# Editing a nanobody against a Brevibacillus (2Fe-2S)-binding protein

The target, a (2Fe-2S)-binding protein from Brevibacillus: MGAEQIPVKVKHAGTTEEILVRRGENLLMAMVDAGLPVAYHCTTGKCTTCRLRMEIPAGSAALPCDTERYRLGEQAIAQGIRLACRVFVEGPMQVDLELSY

The starting nanobody, numbered sequentially along its chain: QVQLQESGGGLVQPGGSLRLSCAASGRTISGISMSWFRQAPGKEREFVAVAFSSGDSAFYADSVQGRFTVSRDDAKNTVYLQMNSLKPEDTAVYYCAISIPSSTGVAINYWGQGTQVTVSA

Predicted structure:
């Protein structure tokens, strides 16, 4: 399996874990497949349960889509909050699964 | 209106070092990731390194890991790429980039003009 793998750092409960994600793979599904405790109720962006603070550098994913803008709102997006089910990984990024901080 | 200006490129021998700078204007880079990319003639633009907003976190492409170091000076609104042990394969135009998410305006990736790095004997 020689597919290109992209590192994604995931912060959870004060520890940081790195997962390897295939280019173009859905971030939510990659985290679920890696056994991370990411919350979600849908996979289409109909709800905001998969909302997480993320740091996504230029080129590491598409800019927020219309669904994310409508569901999350201006303040959340400006703070780096995205819907994991709408993020497709193209480069390195950091994701915070913090449940209490 | 954000502008990014790269500098520090030049001609250097294999094994040499260069330090690139990317100065941002129009917006503070505090809280924003700053990325470096490069593009050699006839090739697609490729990721080099990213300095995450925390300053303690960075990622590097495998081809530069251990040779390049990204750092940032938020007070000067500037990001640096220290390039050591340069190889001919590092020859490219180097660009810096930021992504600015906003629900009130067009979310935009900003790219600099680029600075040429040439590594040859």
């Amino acid at each position: 399996m020689g597919a290109e793998q992209i590192p994604v750092k995931v912060k959870h409960a004060g520890t940081t874990e790195e997962i390897l994600v295939r280019r173009g793979e859905n971030l939510l599904m990659a985290m679920v497949d890696a056994g991370l405790p990411v919350a979600y109720h849908c996979t289409t962006g109909k709800c905001t349960t998969c909302r997480l603070r993320m740091e996504i550098p230029a080129g590491s994913a598409a800019l927020p889509c219309d669904t994310e803008r409508y569901r999350l709102g201006e303040q959340a997006i400006a703070q780096g909050i995205r819907l994991a089910c709408r993020v497709f990984v193209e480069g390195p990024m950091q994701v915070d699964l913090e449940l209490s901080y | 209106q954000v502008q990014l200006q790269e500098s520090g490129g030049g001609l250097v021998q294999p094994g040499g070092s260069l330090r690139l700078s990317c100065a941002a204007s129009g917006r503070t880079i505090s809280g924003i990731s700053m990325s470096w990319f490069r593009q050699a003639p006839g090739k697609e633009r490729e990721f080099v390194a990213v300095a995450f907003s925390s300053g303690d976190s960075a990622f590097y492409a495998d081809s530069v890991q251990g040779r390049f170091t990204v750092s940032r000076d938020d007070a000067k609104n500037t990001v640096y790429l220290q390039m050591n042990s340069l190889k001919p394969e590092d020859t490219a135009v180097y660009y810096c980039a930021i992504s600015i998410p906003s629900s009130t305006g067009v979310a935009i990736n900003y790219w600099g003009q680029g600075t040429q790095v040439t590594v040859s004997a």

All structures and binding changes here are computed predictions, not laboratory measurements.

## Threonine in place of Ser35, glycine in place of Ser99

The binder's Ser35, in CDR1, grazes target Pro57 and Ala58, while its Ser99, in CDR3, rests against Ala58. What do these edits do to the strength of the complex?

Prediction: Nothing notable. Thr35 makes the same faint contacts, and Gly99 only brushes Ala58. Neither serine seems essential, and the starting design remains the incumbent, our best so far.

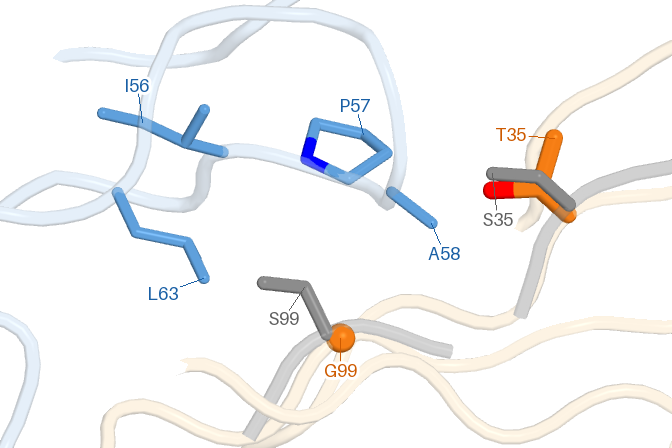
Threonine in place of Ser35 and glycine in place of Ser99, with old side chains gray, new ones orange, and target Ile56, Pro57, Ala58 and Leu63 blue. Here and below, any dashes link polar atoms that lie close in one sampled model; the text goes by what most predictions agree on, which may be fewer bonds.

## Tyrosine in place of Ser53

The binder's Ser53, in CDR2, hydrogen-bonds to target Glu55 through backbone and side chain. Does tyrosine leave affinity intact?

Prediction: No, affinity drops. No reliable pose emerges. Tyrosine keeps a hydroxyl, but its ring probably carries that group too far out to reach the glutamate.

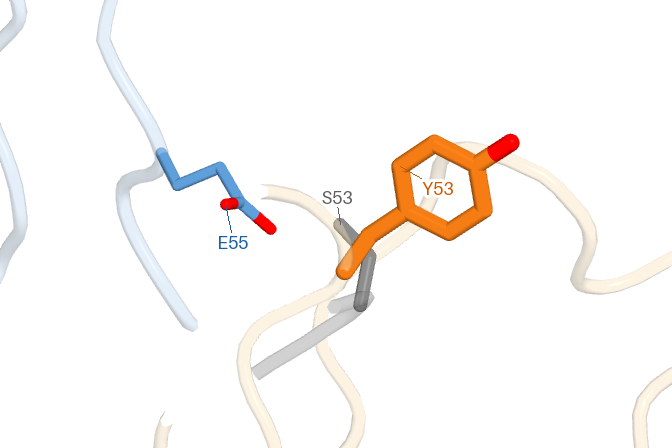
Tyrosine in place of Ser53, beside target Glu55.

## Methionine in place of Phe52

Phe52, in the binder's CDR2, lies against target Glu55, Pro57, Met93 and Gln94. Does methionine make the binder bind better?

Prediction: Yes, binding goes up, and this candidate becomes the incumbent. Met52 keeps Glu55 and Pro57, while binder Phe59 picks up Met93. Binder Ser57 loses its hydrogen bond to Gln94, and Asn109 loosens from Ala58. A flexible chain may settle here more comfortably than a rigid ring.

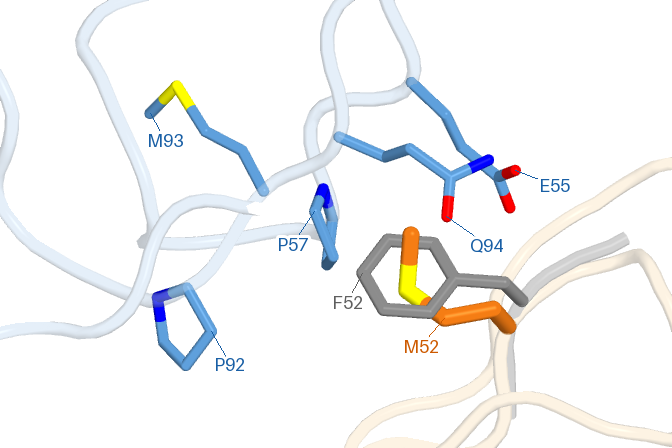
Methionine in place of Phe52, among target Glu55, Pro57, Pro92, Met93 and Gln94.

## Valine in place of Ala97

The binder's Ala97, at the base of CDR3, only skims target Ala58. Is valine likely to make the binder stickier?

Prediction: No, likely far less sticky. The candidate has no convincing pose. So faint a contact hardly explains this; perhaps branching disturbs the footing of the loop.

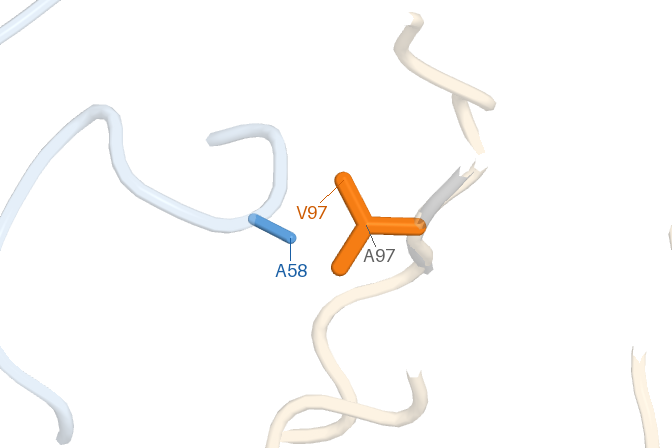
Valine in place of Ala97, laid onto the earlier design's pose near target Ala58.

## Tyrosine in place of Met52 and of Asn109

The binder's Met52 presses on target Glu55 and Pro57, and its CDR3 residue Asn109 brushes Ala58 and Leu63. Does this candidate bind more tightly than the incumbent?

Prediction: No, binding is much weaker, with no dependable pose. A ring at 52 may undo methionine's advantage, but either tyrosine could be responsible.

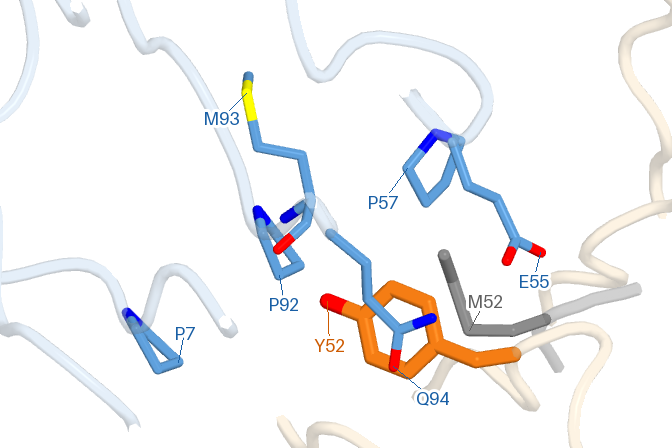
Tyrosine in place of Met52, with target Glu55, Pro57, Met93 and Gln94.

## Threonine in place of Ser33, serine in place of Asn109

Ser33, in the binder's CDR1, sits against target Glu55 and Pro57; binder Asn109 lightly touches Ala58 and Leu63. Do these edits improve complementarity?

Prediction: No, binding worsens sharply, and the pose becomes uncertain. Threonine's extra methyl may crowd a close fit, though this pair cannot assign the blame.

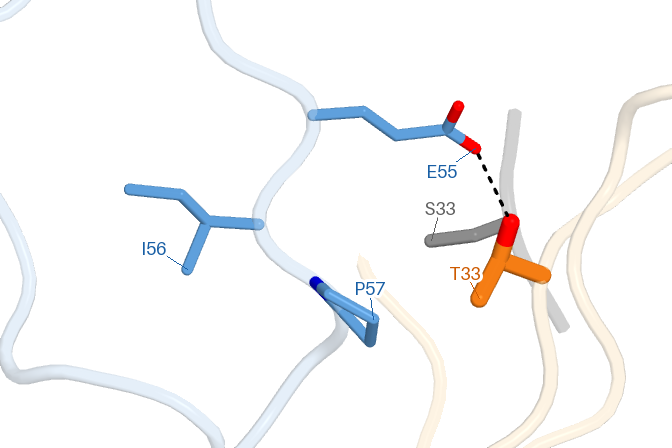
Threonine in place of Ser33, near target Glu55, Ile56 and Pro57.

## Asparagine in place of Ser35

The binder's Ser35 just reaches target Pro57 and Ala58. What does asparagine do to the strength of the complex?

Prediction: It weakens it. Asn35 makes the same light contacts, so these offer no explanation. Threonine was tolerated in a pair, and the longer amide may simply be harder to accommodate.

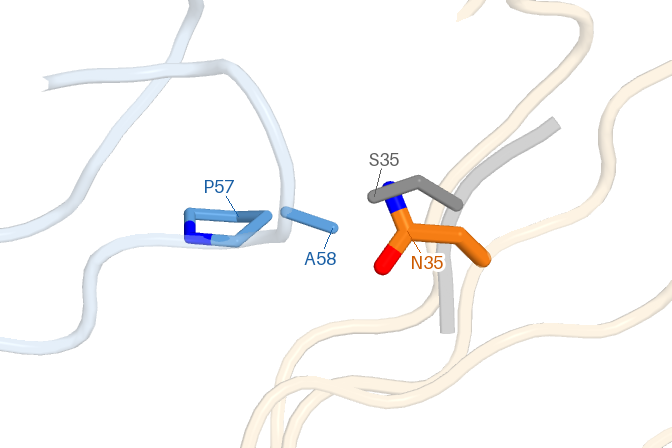
Asparagine in place of Ser35, facing target Pro57 and Ala58.

## Methionine in place of Thr104, glycine in place of Asn109

In the binder's CDR3, Thr104 grazes target Glu74, and Asn109 grazes Ala58 and Leu63. Is affinity preserved?

Prediction: No, affinity falls. Met104 only skims Arg69 and Glu74, and Gly109 has no lasting contact. Binder Ser57 regains its bond to Gln94 and Val106 meets Leu63, evidently without compensating. Glycine may loosen the loop, but its effect is not isolated.

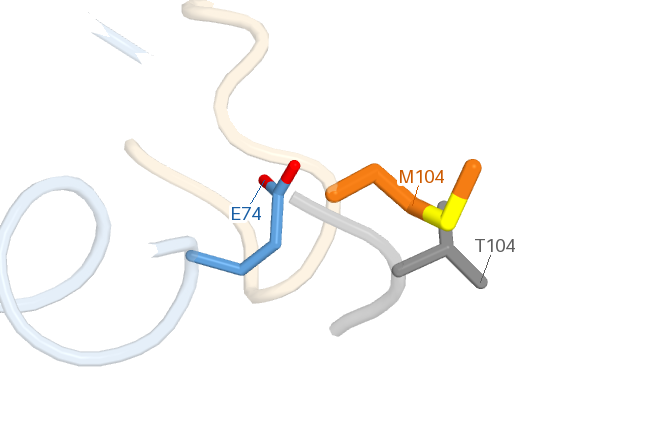
Methionine in place of Thr104, near target Glu74.

## Arginine in place of Ser33

The binder's Ser33 nestles against target Glu55 and Pro57. Does a positively charged arginine make it bind better?

Prediction: No, it binds far worse, and no trustworthy pose is found. Arginine could in principle pair with Glu55, but there is probably no room for it.

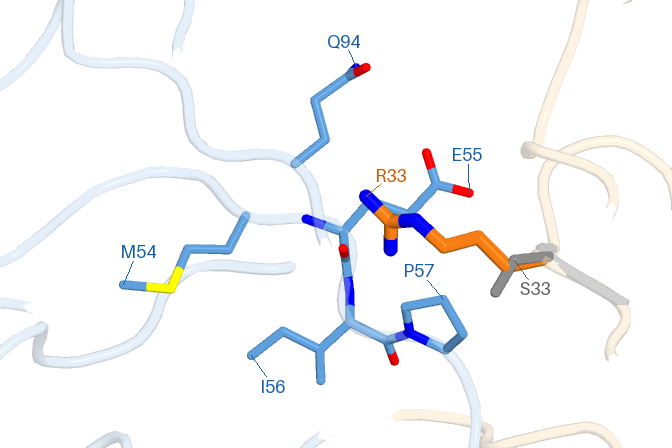
Arginine in place of Ser33, laid onto the earlier design's pose among target Met54, Glu55, Ile56, Pro57 and Gln94.

## Glutamate in place of Ser33

Take the same binder serine, against target Glu55 and Pro57. Is a negative charge likely to make the binder stickier?

Prediction: No, likely much less sticky, again without a settled pose. Repulsion from Glu55 may contribute, but since both charges fail, size is the likelier common cause.

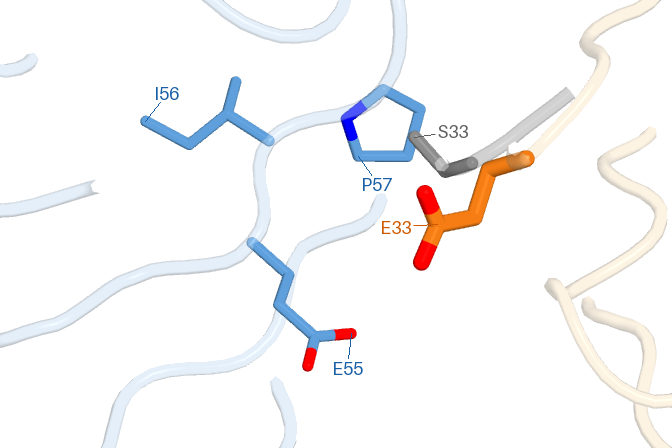
Glutamate in place of Ser33, beside target Glu55, Ile56 and Pro57.

## Asparagine in place of Ser53

Binder Ser53 holds target Glu55 by backbone and side-chain hydrogen bonds. Does the asparagine candidate bind more tightly than the incumbent?

Prediction: No, binding is essentially unchanged, so serine stays. Asn53 preserves those bonds, suggesting that a compact donor suffices. Elsewhere, binder Ser35 and Phe37 gain contacts with Ala58 and Gly59, Phe59 and Pro101 release Met93 and Ala78, and binder Glu46 nears the like-charged target Glu4.

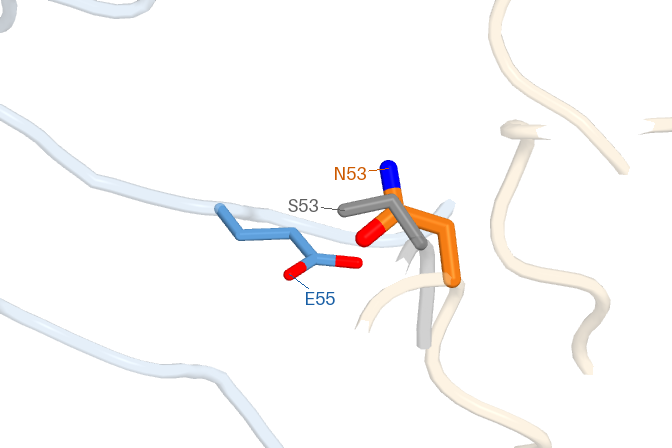
Asparagine in place of Ser53, beside target Glu55.

## Glutamate in place of Ser33, glutamine in place of Pro101

Binder Ser33 touches target Glu55 and Pro57, while Pro101, in CDR3, leans on Ala78 in a target helix. Does this pair improve complementarity?

Prediction: No, binding worsens greatly, with no credible pose. Glu33 alone already does this, so we learn only that Gln101 cannot rescue it.

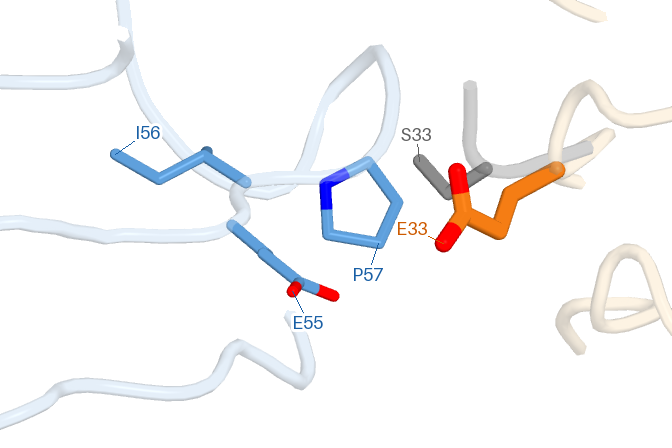
Glutamate in place of Ser33, with target Glu55, Ile56 and Pro57.

## Leucine in place of Ala107

Ala107, in the binder's CDR3, rests on target Leu63. What does leucine do to the strength of the complex?

Prediction: It strengthens it, giving a new incumbent that also carries Met52. Leu107 spans Leu63, Pro64 and Ile77 and makes a backbone hydrogen bond to Arg69. It probably fills a hydrophobic patch that alanine left partly exposed.

Elsewhere, binder Ser35 bonds to the Ala58 backbone, Phe37 meets Gly59, and Glu44 forms a salt bridge with target Arg23, while Phe59 leaves Met93.

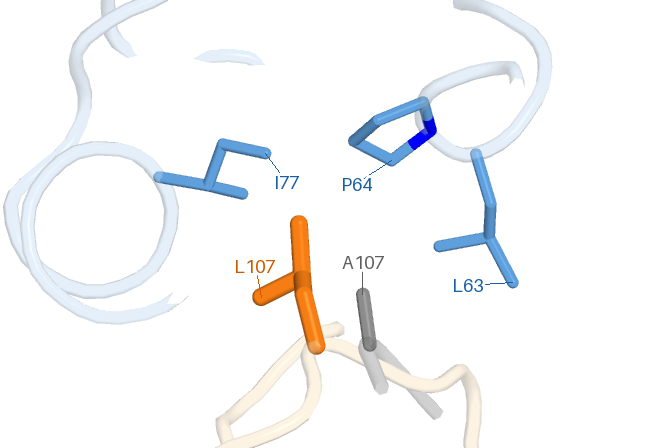
Leucine in place of Ala107, against target Leu63, Pro64 and Ile77.

## Tyrosine in place of Ser99

The binder's Ser99 lies against target Ala58. Does tyrosine leave affinity intact?

Prediction: No, affinity drops steeply. Tyr99 reaches Ile56, Pro57, Ala58 and Leu63, but binder Ser35, Glu44 and Val50 lose their holds on Ala58, Arg23 and Pro92. The ring may wedge the partners apart: touching more residues need not mean fitting better.

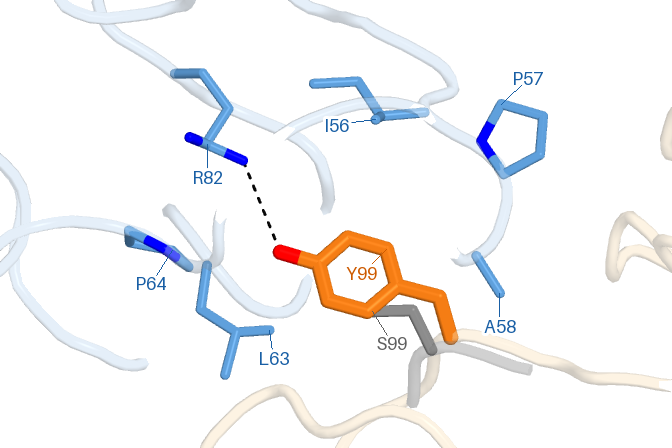
Tyrosine in place of Ser99, among target Ile56, Pro57, Ala58 and Leu63.

## Tyrosine in place of Phe59, isoleucine in place of Ser99

Phe59, in the binder's CDR2, covers target Pro7, Lys9 and Pro92, and binder Ser99 touches Ala58. Do these edits make it bind better?

Prediction: No, binding stays about the same, and neither edit is kept. Tyr59 retains its packing and adds hydrogen bonds to Lys9 and Gln94. Ile99 contacts Pro57, Ala58 and Leu63, and binder Met52 reaches Gln94, but Leu107 slips off Leu63. Gains and losses may cancel.

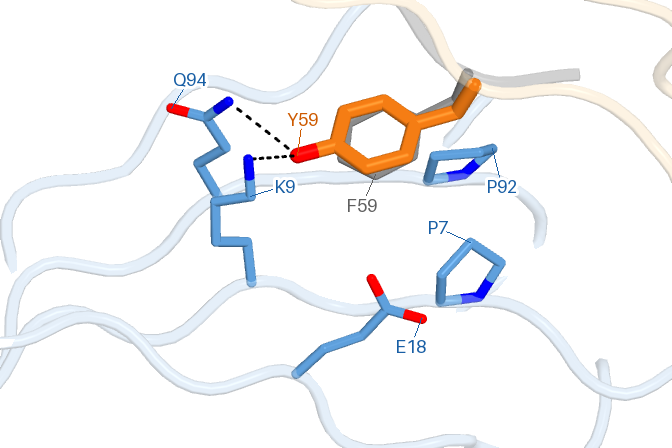
Tyrosine in place of Phe59, near target Pro7, Lys9, Pro92 and Gln94.

## Valine in place of Ser33

In this incumbent, binder Ser33 rests on target Pro57. Is a nonpolar valine likely to make the binder stickier?

Prediction: No, likely far less sticky. Val33 touches both Glu55 and Pro57, so missing contacts are not the explanation. Like threonine, it branches next to the backbone, probably where space is tight.

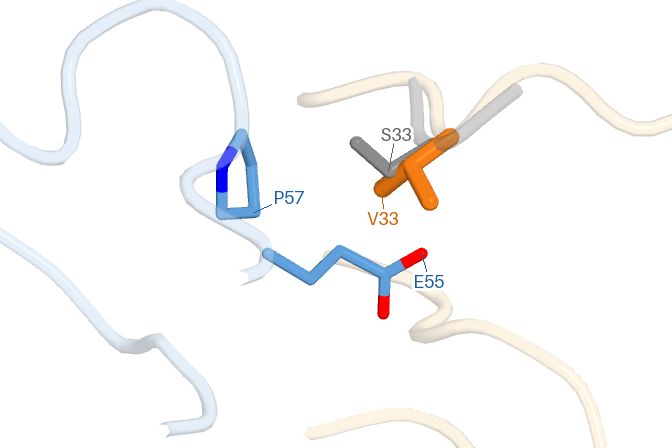
Valine in place of Ser33, against target Glu55 and Pro57.

## Tyrosine in place of Ile32, alanine in place of Ser33

In the binder's CDR1, Ile32 makes no lasting target contact, and Ser33 touches target Pro57. Does this candidate bind more tightly than the incumbent?

Prediction: Yes, it binds more tightly, and both edits carry forward. Tyr32 only brushes Glu55, while Ala33 fits against Glu55 and Pro57 and makes a backbone hydrogen bond to Glu55. Binder Phe37 and Asn109 settle on Ala58, although Ser35, Glu44 and Val50 let go of Ala58, Arg23 and Pro92.

A smaller residue at 33 may permit a closer approach, but neither edit is tested alone, so they share the credit.

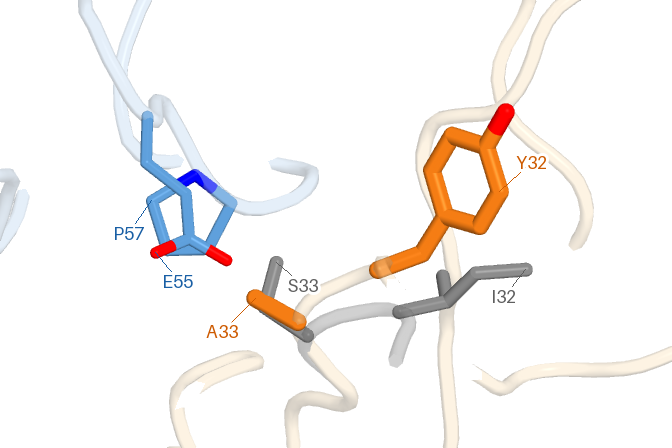
Tyrosine in place of Ile32 and alanine in place of Ser33, beside target Glu55 and Pro57.

## Aspartate in place of Gly105

Gly105, in the binder's CDR3, skims Glu74 and Ala78 on a target helix. Does aspartate improve complementarity?

Prediction: No, binding is effectively unchanged, and glycine stays. Asp105 packs against both residues, but placing an acid near Glu74 may offset the added contact.

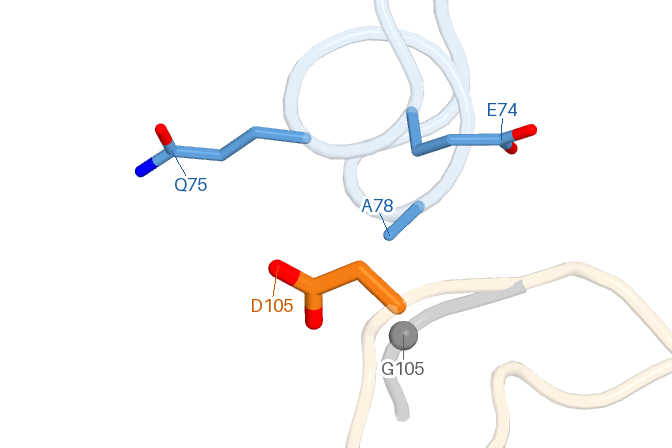
Aspartate in place of Gly105, near target Glu74, Gln75 and Ala78.

## Asparagine in place of Val106

The binder's Val106, also in CDR3, leans on target Glu74. What does asparagine do to the strength of the complex?

Prediction: Nothing notable, so the incumbent stands. Asn106 only grazes Arg69 and Glu74, suggesting that valine's packing here contributes little.

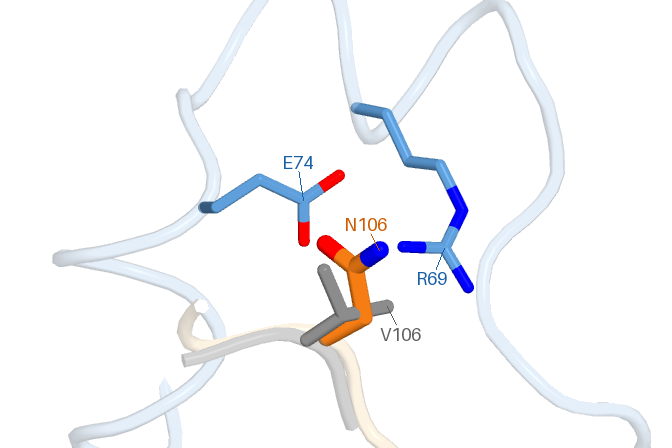
Asparagine in place of Val106, near target Arg69 and Glu74.

## What this target wants

The best design carries Tyr32, Ala33, Met52 and Leu107. It has a confidently modelled interface and is predicted to bind far better than the starting nanobody.

Its sequence: QVQLQESGGGLVQPGGSLRLSCAASGRTISGYAMSWFRQAPGKEREFVAVAMSSGDSAFYADSVQGRFTVSRDDAKNTVYLQMNSLKPEDTAVYYCAISIPSSTGVLINYWGQGTQVTVSA

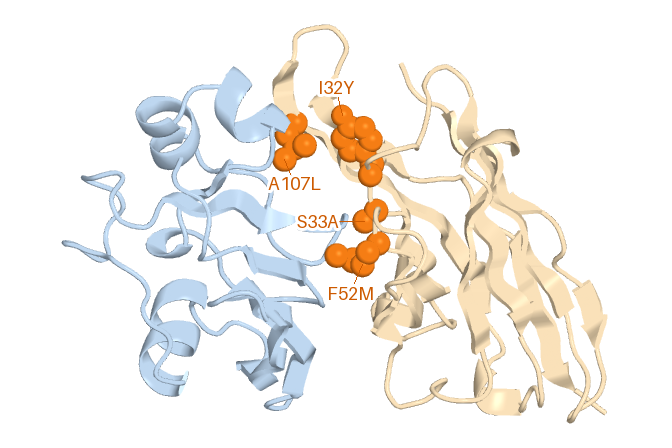
The final complex, with the target pale blue, the binder pale orange, and side chains that differ from the start as orange spheres.

The predictions favor a close fit around target Glu55, Pro57 and Ala58. The binder needs a very small residue at 33, with alanine alongside Tyr32 faring best, flexible methionine at 52, and a compact hydrogen-bond donor, serine or asparagine, at 53. Binder Val50 supports Pro57, while Phe37, Ser99 and Asn109 meet Ala58.

On either side, they favor hydrophobic cover: leucine at 107 for target Leu63, Pro64 and Ile77, and an aromatic ring at 59 for Pro7, Lys9 and Pro92. Binder Phe47 also rests on Pro92, and Pro101 on Ala78. Positions 105 and 106 appear tolerant of polar edits.

They disfavor branched or long charged side chains at 33, tyrosine at 53 or 99, asparagine at 35 and valine at 97. Every candidate that replaces Asn109 also fares worse, though always with a second edit. Added bulk is predicted to pay at the hydrophobic patch, and often to cost binding near the tight center.